# Editing a nanobody against 7,8-dihydroneopterin aldolase

Target, 7,8-dihydroneopterin aldolase: MECITIKNLRFHAGHGYFPAEREKGNDFEVDITIWLELEAAATGDDLAATIDYGEAAEIAGDIMNGEPVKLVETLLYRIGESLTRAYPKAENIEVAVRKLNPPMEPSCEFTEVRSRWPRL

Starting nanobody, numbered sequentially along the chain: QVQLQESGGGLVQAGGSLRLSCAASGRTYLLGSMGWFRKAPGKEREFVAAIDWFDGSTYYADSVKGRFAFSRDNAKNTVYLQMNSLKPEDTAVYYCVAARAGRSPSDFSSKYSYWGQGTQVTVSS

Here is the predicted structure of the unmutated complex.
């Protein structure tokens, strides 16, 4: 079983718990991995038998560039639910959302939430 | 992209009920909310009701609270507006509307990119 991967989709947006975060914004990365059978698409040169990764990125972008939310978990769940509706043929969909250089002590490069659909 | 098709309009006596339906087709996975607006002669379009696709929250204009009920059937990508205790001032063309994910339902008129053709509701006295 093959997968299609979109790595490090980048966004600047006002998601965050603290007011200063909403004012200045934070930097985010999104990873999307979709597992599905690709043999039919590959052997038939058939776009209809695969997924449009540009569309997957558009789905993530609608949420990431949309109305601010407080929690990265909210972004993760909305992206995962939307992708699941879009790609019912996928065996599995994994999403990760990273908040880069988060405002915390001790400091770290990023925090990440990650989940897979269907969820256990 | 997304197509919306309304049904269920018609003529009804004051105090009566109607149920409007709106079926969404096409790229429905892009949607984050659906709702209803209405346009009466000589008046501006007015928000009636909306539902958030992710958490199911419903919103109503004050003029219809307690009389209208919004519901959906996720399996069919269909929403309903049950209109009870209808008044002559409810007479209007009713439009189904939808917005992409990430849009807030609170600023309704400018956020909705998808509009149905409208269905006439006439409430006689």
């Amino acid at each position: 079983m093959e997968c299609i991967t979109i790595k490090n989709l980048r966004f600047h947006a006002g998601h965050g718990y603290f007011p200063a975060e909403r004012e200045k914004g934070n930097d985010f990365e999104v990873d999307i991995t979709i597992w599905l059978e690709l043999e039919a698409a590959a052997t038939g040169d058939d776009l209809a038998a695969t997924i449009d990764y540009g569309e997957a990125a558009e789905i993530a972008g609608d949420i990431m560039n949309g109305e601010p939310v407080k929690l990265v978990e909210t972004l993760l769940y909305r992206i995962g639910e939307s992708l699941t509706r879009a790609y019912p043929k996928a065996e599995n969909i994994e999403v990760a959302v990273r908040k880069l250089n988060p405002p915390m002590e001790p400091s770290c490069e990023f925090t990440e939430v990650r989940s897979r659909w269907p969820r256990l | 992209q997304v197509q919306l098709q309304e049904s269920g309009g018609g003529l009804v006596q004051a105090g009566g009920s109607l149920r409007l339906s709106c079926a969404a087709s096409g790229r429905t996975y892009l949607l984050g909310s659906m709702g209803w607006f209405r346009k009466a002669p000589g008046k501006e379009r007015e928000f009636v009701a909306a539902i958030d696709w992710f958490d199911g929250s419903t919103y109503y204009a004050d003029s219809v609270k307690g009389r209208f009920a919004f519901s959906r059937d996720n399996a069919k990508n269909t929403v309903y507006l049950q209109m009870n205790s209808l008044k002559p001032e409810d007479t209007a063309v009713y439009y189904c509307v939808a917005a992409r994910a990430g849009r807030s339902p609170s600023d309704f008129s400018s956020k909705y990119s998808y509009w149905g053709q409208g269905t006439q509701v006439t409430v006689s006295s």

All structures and binding outcomes here were computed, and none has been tested experimentally.

## Arginine 27 to proline, leucine 30 to valine

In the binder's CDR1, Arg27 formed salt bridges with target Glu55 and Glu58, while Leu30 grazed target Ile59 and Asp62. Applied to the starting sequence, the first working design, these edits strongly disfavored predicted binding. No reliable pose emerged. Lost charge or proline's backbone constraint may have contributed, but neither edit was isolated.

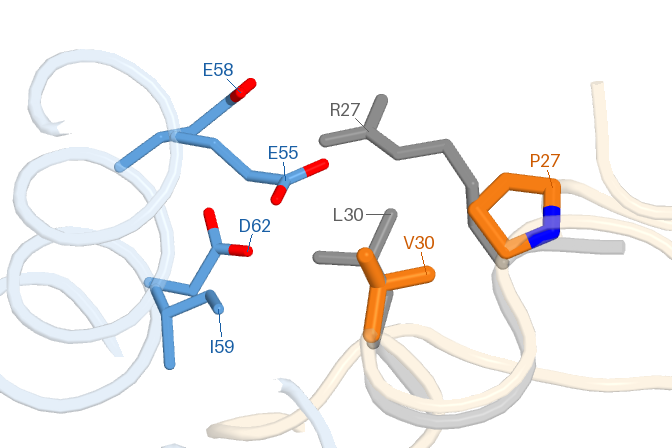
Arginine 27 to proline and leucine 30 to valine (old side chains gray, new orange) near target Glu55, Glu58, Ile59 and Asp62 (blue). In every panel, a dashed line is a polar contact in that particular model; only those that persist from model to model count as bonds in the text.

## Leucine 30 to methionine

This variant changed only binder Leu30, at the edge of target Ile59 and Asp62. In predicted binding, the advantage went to the working design. The variant could not be placed confidently, though a more flexible side chain might cost more to hold still.

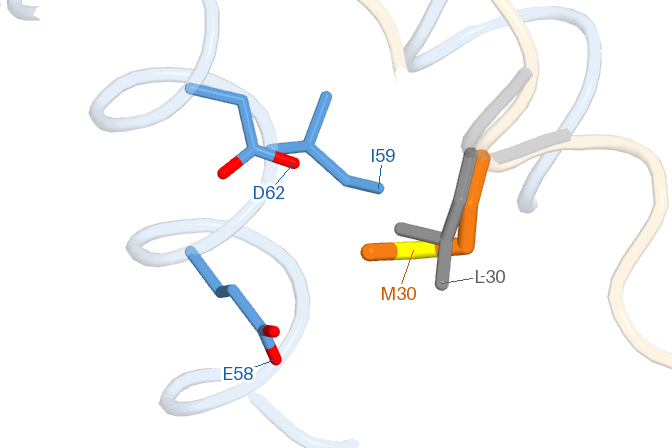
Leucine 30 to methionine near target Glu58, Ile59 and Asp62.

## Leucine 30 to phenylalanine, alanine 101 to threonine

Binder Leu30 changed alongside CDR3's Ala101, which brushed target Asp62 and Ile63. The computed binding outcome, relative to the working design, was a loss. Both edits added bulk near the target, but without a dependable pose the cause remained open.

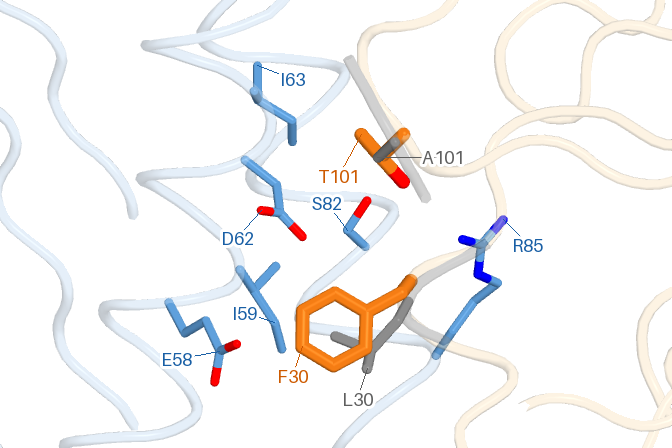
Leucine 30 to phenylalanine and alanine 101 to threonine near target Ile59, Asp62 and Ile63.

## Arginine 100 to serine, glycine 102 to glutamine

In CDR3, Arg100 formed salt bridges with target Glu58 and Asp62, and Gly102 shared a backbone-to-backbone hydrogen bond with target Glu67. With these edits, predicted affinity fell sharply. The pose was uncertain. Serine cannot form salt bridges, and glutamine may have hindered the loop's approach.

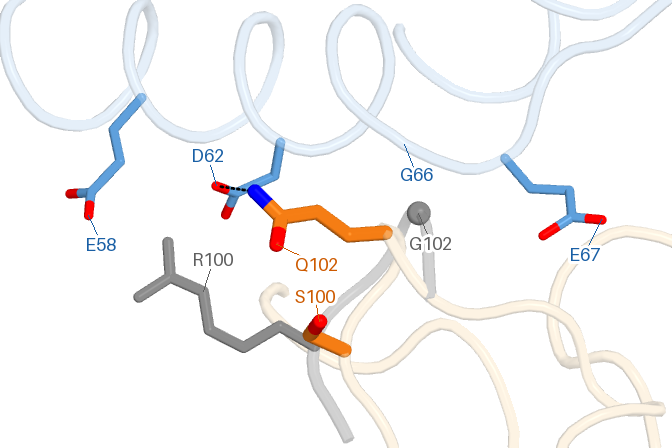
Arginine 100 to serine and glycine 102 to glutamine near target Glu58, Asp62 and Glu67.

## Tyrosine 29 to alanine, glycine 102 to lysine

CDR1's Tyr29 hydrogen-bonded to target Glu55 and lay against Glu55, Ile59, Arg85 and Ala86; binder Gly102 held target Glu67's backbone. Applied to the working design, the pair heavily disfavored modeled binding. No convincing complex resulted. Alanine lacks both ring and hydroxyl, a plausible cost, though lysine may also have mattered.

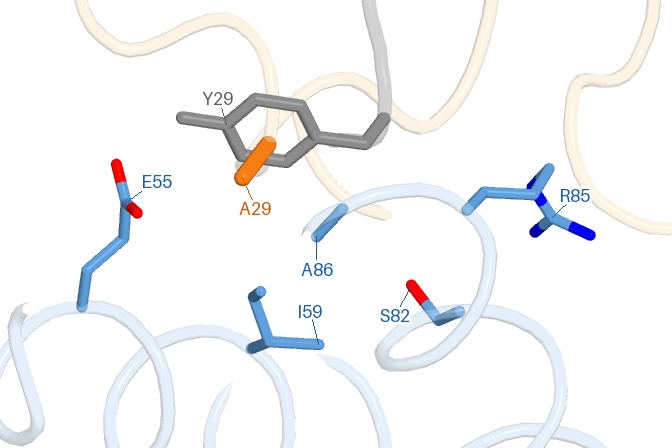
Tyrosine 29 to alanine near target Glu55, Ile59, Arg85 and Ala86.

## Phenylalanine 54 to tyrosine, arginine 100 to tyrosine

CDR2's Phe54 rested against target Arg78, and binder Arg100 paired with target Glu58 and Asp62. Against the two tyrosines, the working design held a large predicted binding advantage. The variant's placement was unresolved. Removing a positive charge beside two acids could have hurt, as could the added hydroxyl at 54.

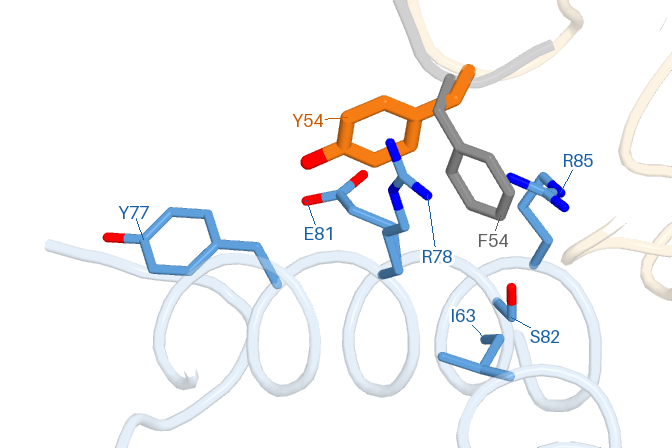
Phenylalanine 54 to tyrosine, overlaid on the earlier pose, near target Tyr77, Arg78 and Glu81.

## Arginine 27 to lysine, leucine 30 to phenylalanine

Binder Arg27 bridged target Glu55 and Glu58, while binder Leu30 only skimmed the surface. The predicted binding outcome for these edits was a wash, and the working design was retained.

Lys27 kept only the Glu55 salt bridge, while Phe30 settled against target Glu55, Glu58 and Ile59. Binder Phe54 gained contact with target Ile63, but binder Gly102 lost its backbone bond. Better packing may have offset the polar losses.

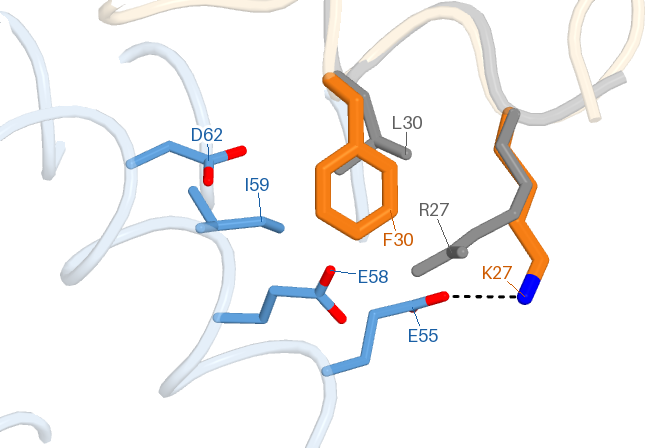
Arginine 27 to lysine and leucine 30 to phenylalanine near target Glu55, Glu58 and Ile59.

## Tyrosine 29 to asparagine, glycine 102 to asparagine

Asparagines replaced binder Tyr29 and Gly102, the hydrogen-bond partners of target Glu55 and Glu67. Predicted affinity held roughly steady, and neither edit was kept.

Asn29 preserved the Glu55 bond and touched target Glu55 and Ala86. Asn102 traded its backbone bond for contact with target Asp62. Binder Leu30 now met target Glu58 and Ile59, and binder Phe54 met target Ile63, possibly compensating for the missing ring.

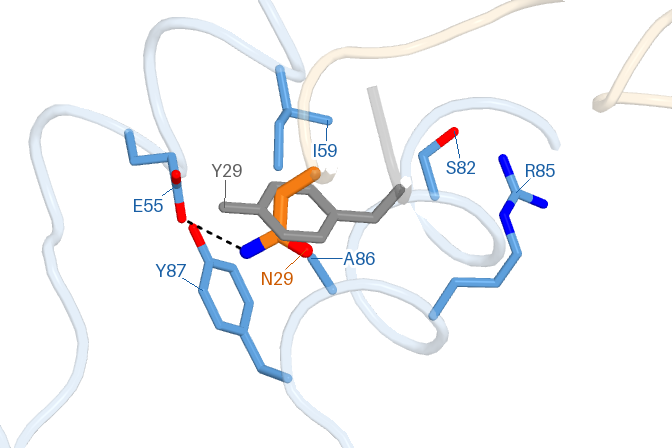
Tyrosine 29 to asparagine near target Glu55, Ile59 and Ala86.

## Leucine 31 to tyrosine, glycine 102 to histidine

CDR1's Leu31 lightly touched target Arg85, and binder Gly102 bonded to target Glu67. Introduced into the working design, the two aromatic residues strongly disfavored predicted binding. Crowding was possible, but there was no trustworthy pose to show it.

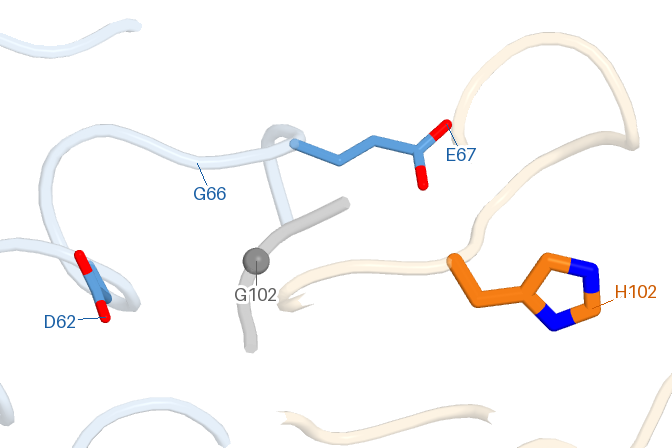
Glycine 102 to histidine, overlaid on the earlier pose, near target Asp62, Gly66 and Glu67.

## Tyrosine 29 to leucine, leucine 31 to glutamine

Binder Tyr29 and Leu31 both bordered target Arg85, with the tyrosine also bonding to target Glu55. The modeled binding comparison went to the working design by a wide margin. No clear pose was found. Unlike tyrosine or asparagine, leucine offers no side-chain hydrogen bond, which may explain part of the loss.

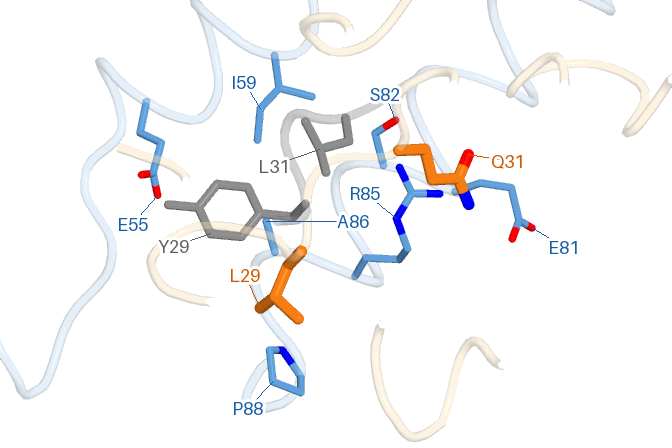
Tyrosine 29 to leucine and leucine 31 to glutamine, overlaid on the earlier pose, near target Glu55 and Arg85.

## Leucine 30 to methionine, phenylalanine 54 to aspartate

Binder Leu30 sat loosely by target Ile59 and Asp62, and binder Phe54 leaned on target Arg78. The expected binding outcome against the working design was a large loss, with no secure pose. Methionine alone had cost less, suggesting that a possible charge pair with Arg78 was a poor substitute for the ring.

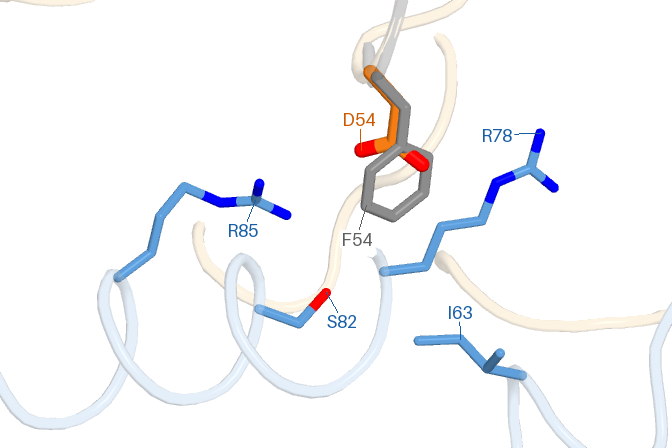
Phenylalanine 54 to aspartate, overlaid on the earlier pose, near target Ile63 and Arg78.

## Alanine 101 to leucine

Binder Ala101 scarcely reached target Asp62 and Ile63. Through this single edit, predicted affinity rose, and the variant became the working design.

Leu101 nestled against target Ile59, Asp62 and Ser82. Its longer, nonpolar side chain probably filled space between helices that alanine left empty. Threonine, tried earlier in a pair, is shorter and more polar.

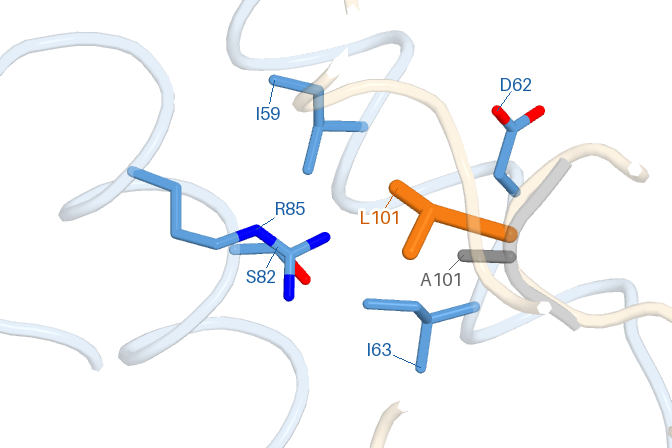
Alanine 101 to leucine near target Ile59, Asp62, Ile63 and Ser82.

## Arginine 103 to threonine, phenylalanine 108 to aspartate

In CDR3, Arg103 grazed target Asn65, Gly66 and Glu67, while binder Phe108 had no lasting target contact. Applied to the working design, these edits favored predicted binding, and both were kept.

Thr103 only brushed Glu67, and Asp108 made no steady contact. Binder Ser104, however, gained backbone and side-chain hydrogen bonds to Glu67 relative to the preceding design. The benefit may have come indirectly, through the loop's shape.

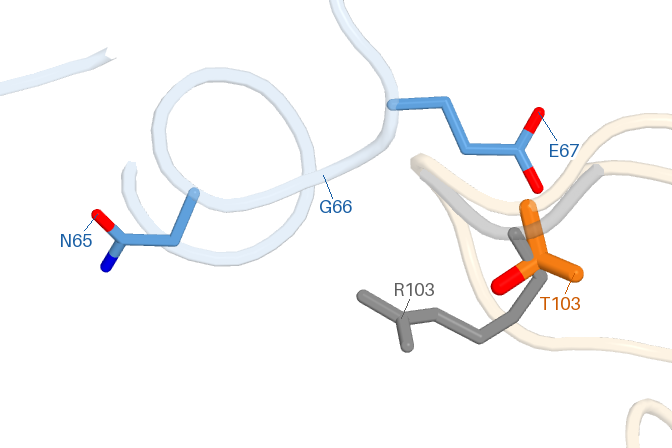
Arginine 103 to threonine near target Asn65, Gly66 and Glu67.

## Leucine 30 to phenylalanine, serine 104 to asparagine

Binder Leu30 still hardly met target Ile59 and Asp62, while binder Ser104 hydrogen-bonded to target Glu67. The predicted binding advantage went to the variant, which became the working design.

Phe30 lay across target Glu55, Glu58, Ile59 and Asp62. Asn104 kept the Glu67 bonds and added packing there, and binder Lys111 gained a salt bridge to the same glutamate. Either edit could have helped; Phe30 had brought no net gain in its earlier pairings, so any benefit may depend on context.

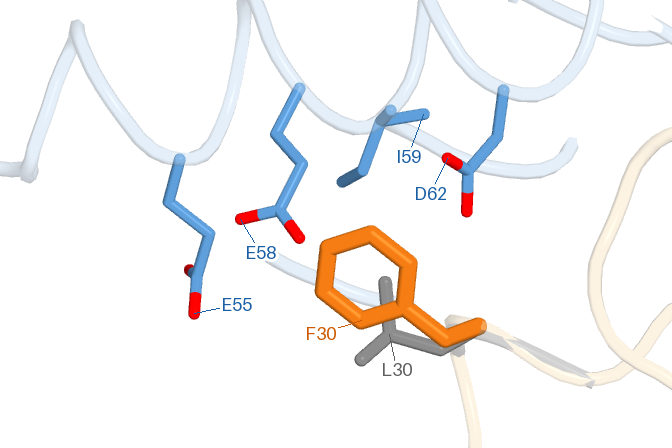
Leucine 30 to phenylalanine near target Glu55, Glu58, Ile59 and Asp62.

## Phenylalanine 54 to tyrosine, threonine 103 to alanine

Binder Phe54 contacted target Arg78, and binder Thr103 skimmed target Glu67. Compared with the working design, the computed binding outcome was a loss. Tyr54 and Ala103 made the same contacts as their predecessors, leaving the result unexplained.

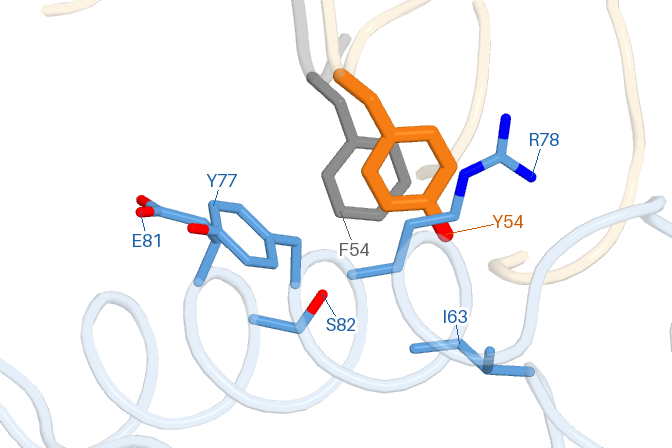
Phenylalanine 54 to tyrosine near target Tyr77, Arg78 and Glu81.

## Leucine 31 to tyrosine, asparagine 104 to glycine

Binder Leu31 grazed target Arg85, while binder Asn104 bonded to and rested against target Glu67. With these edits, modeled affinity fell steeply.

Tyr31 remained peripheral, and Gly104 kept only the backbone bond. Binder Lys111 lost its salt bridge, and binder Phe30 its packing against target Asp62. Removing the side chain at 104 may have loosened the network around Glu67, though tyrosine could share responsibility.

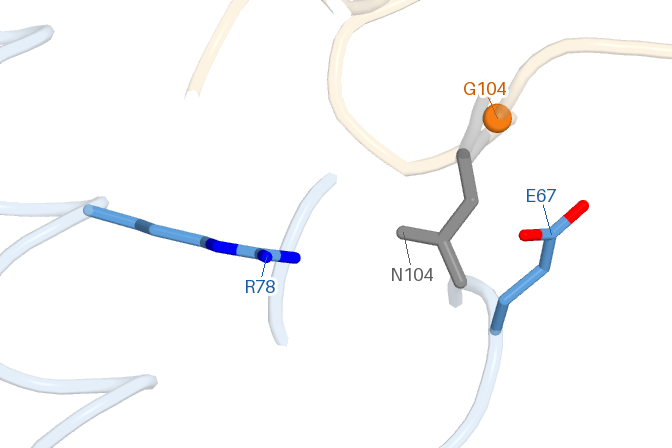
Asparagine 104 to glycine near target Glu67 and Arg78.

## Leucine 31 to glutamine, leucine 101 to histidine

Binder Leu31 bordered target Arg85, and binder Leu101 now sat against target Ile59, Asp62 and Ile63. Applied to the working design, the edits greatly disfavored predicted binding. The pose could not be established. A polar ring may fit poorly between isoleucines, although glutamine's effect was not separated.

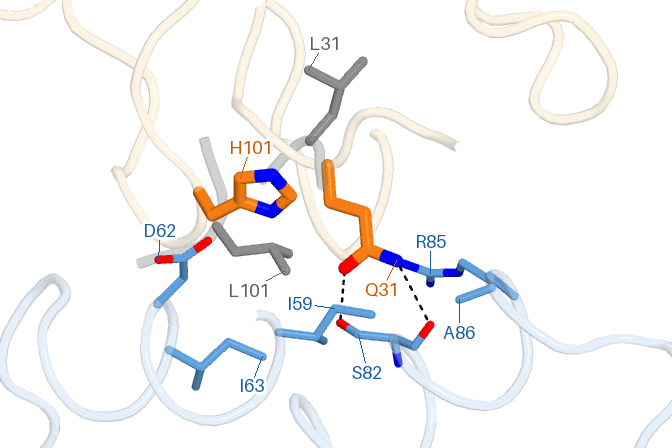
Leucine 31 to glutamine and leucine 101 to histidine near target Ile59, Ile63 and Arg85.

## Glycine 32 to serine, tryptophan 53 to leucine

CDR1's Gly32 had no consistent target contact, and CDR2's Trp53 just reached target Arg85. In predicted binding, the variant had the advantage over the working design, and both edits were kept.

Ser32 and Leu53 added no contacts, and binder Asn104 lost its packing against target Glu67, so the contacts did not explain the gain.

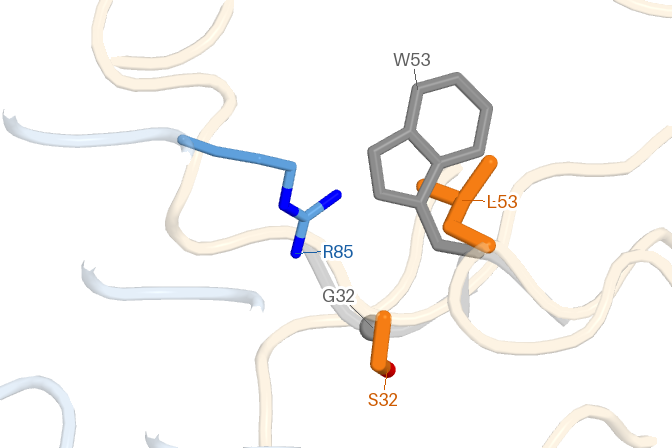
Glycine 32 to serine and tryptophan 53 to leucine near target Arg85.

## The resulting design

That variant was the best overall, with predicted binding far better than at the start. It carried Phe30, Ser32, Leu53, Leu101, Thr103, Asn104 and Asp108, and its interface was modeled with confidence.

Final sequence: QVQLQESGGGLVQAGGSLRLSCAASGRTYFLSSMGWFRKAPGKEREFVAAIDLFDGSTYYADSVKGRFAFSRDNAKNTVYLQMNSLKPEDTAVYYCVAARLGTNPSDDSSKYSYWGQGTQVTVSS

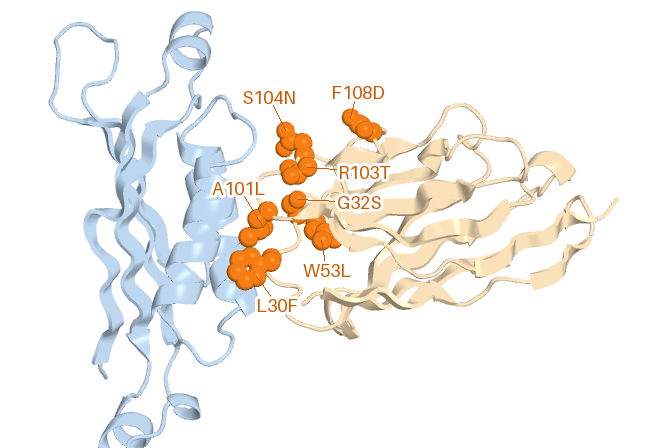
The final complex, with the target pale blue, the binder pale orange and side chains that differ from the start as orange spheres.

## What this target wants from a binder

Along the target's acidic helical face, from Glu55 to Asp62, the predictions favored a positive charge at binder position 27, a hydrogen-bonding side chain at 29 and, in suitable company, phenylalanine at 30. The clearest single lesson was nonpolar leucine at 101, which ended up against target Ile59, Ile63 and Ser82.

Phenylalanine was preferred at binder position 54, where it finally lay against target Arg78 and Glu81 and made a backbone hydrogen bond with target Tyr77. Around target Glu67, the models favored the binder's Gly102 backbone, hydrogen bonds from Asn104 and the charge of Lys111. Asn104 also bonded to target Arg78.

The predictions argued against methionine at binder position 30. On the weaker evidence of paired edits, they also disfavored proline at 27, alanine or leucine at 29, tyrosine or aspartate at 54, histidine at 101, side chains larger than asparagine at 102, and glycine at 104. Replacing binder Leu31 or Arg100 always accompanied large predicted losses, so both appeared worth keeping, although Arg100's salt bridges were not among the final contacts.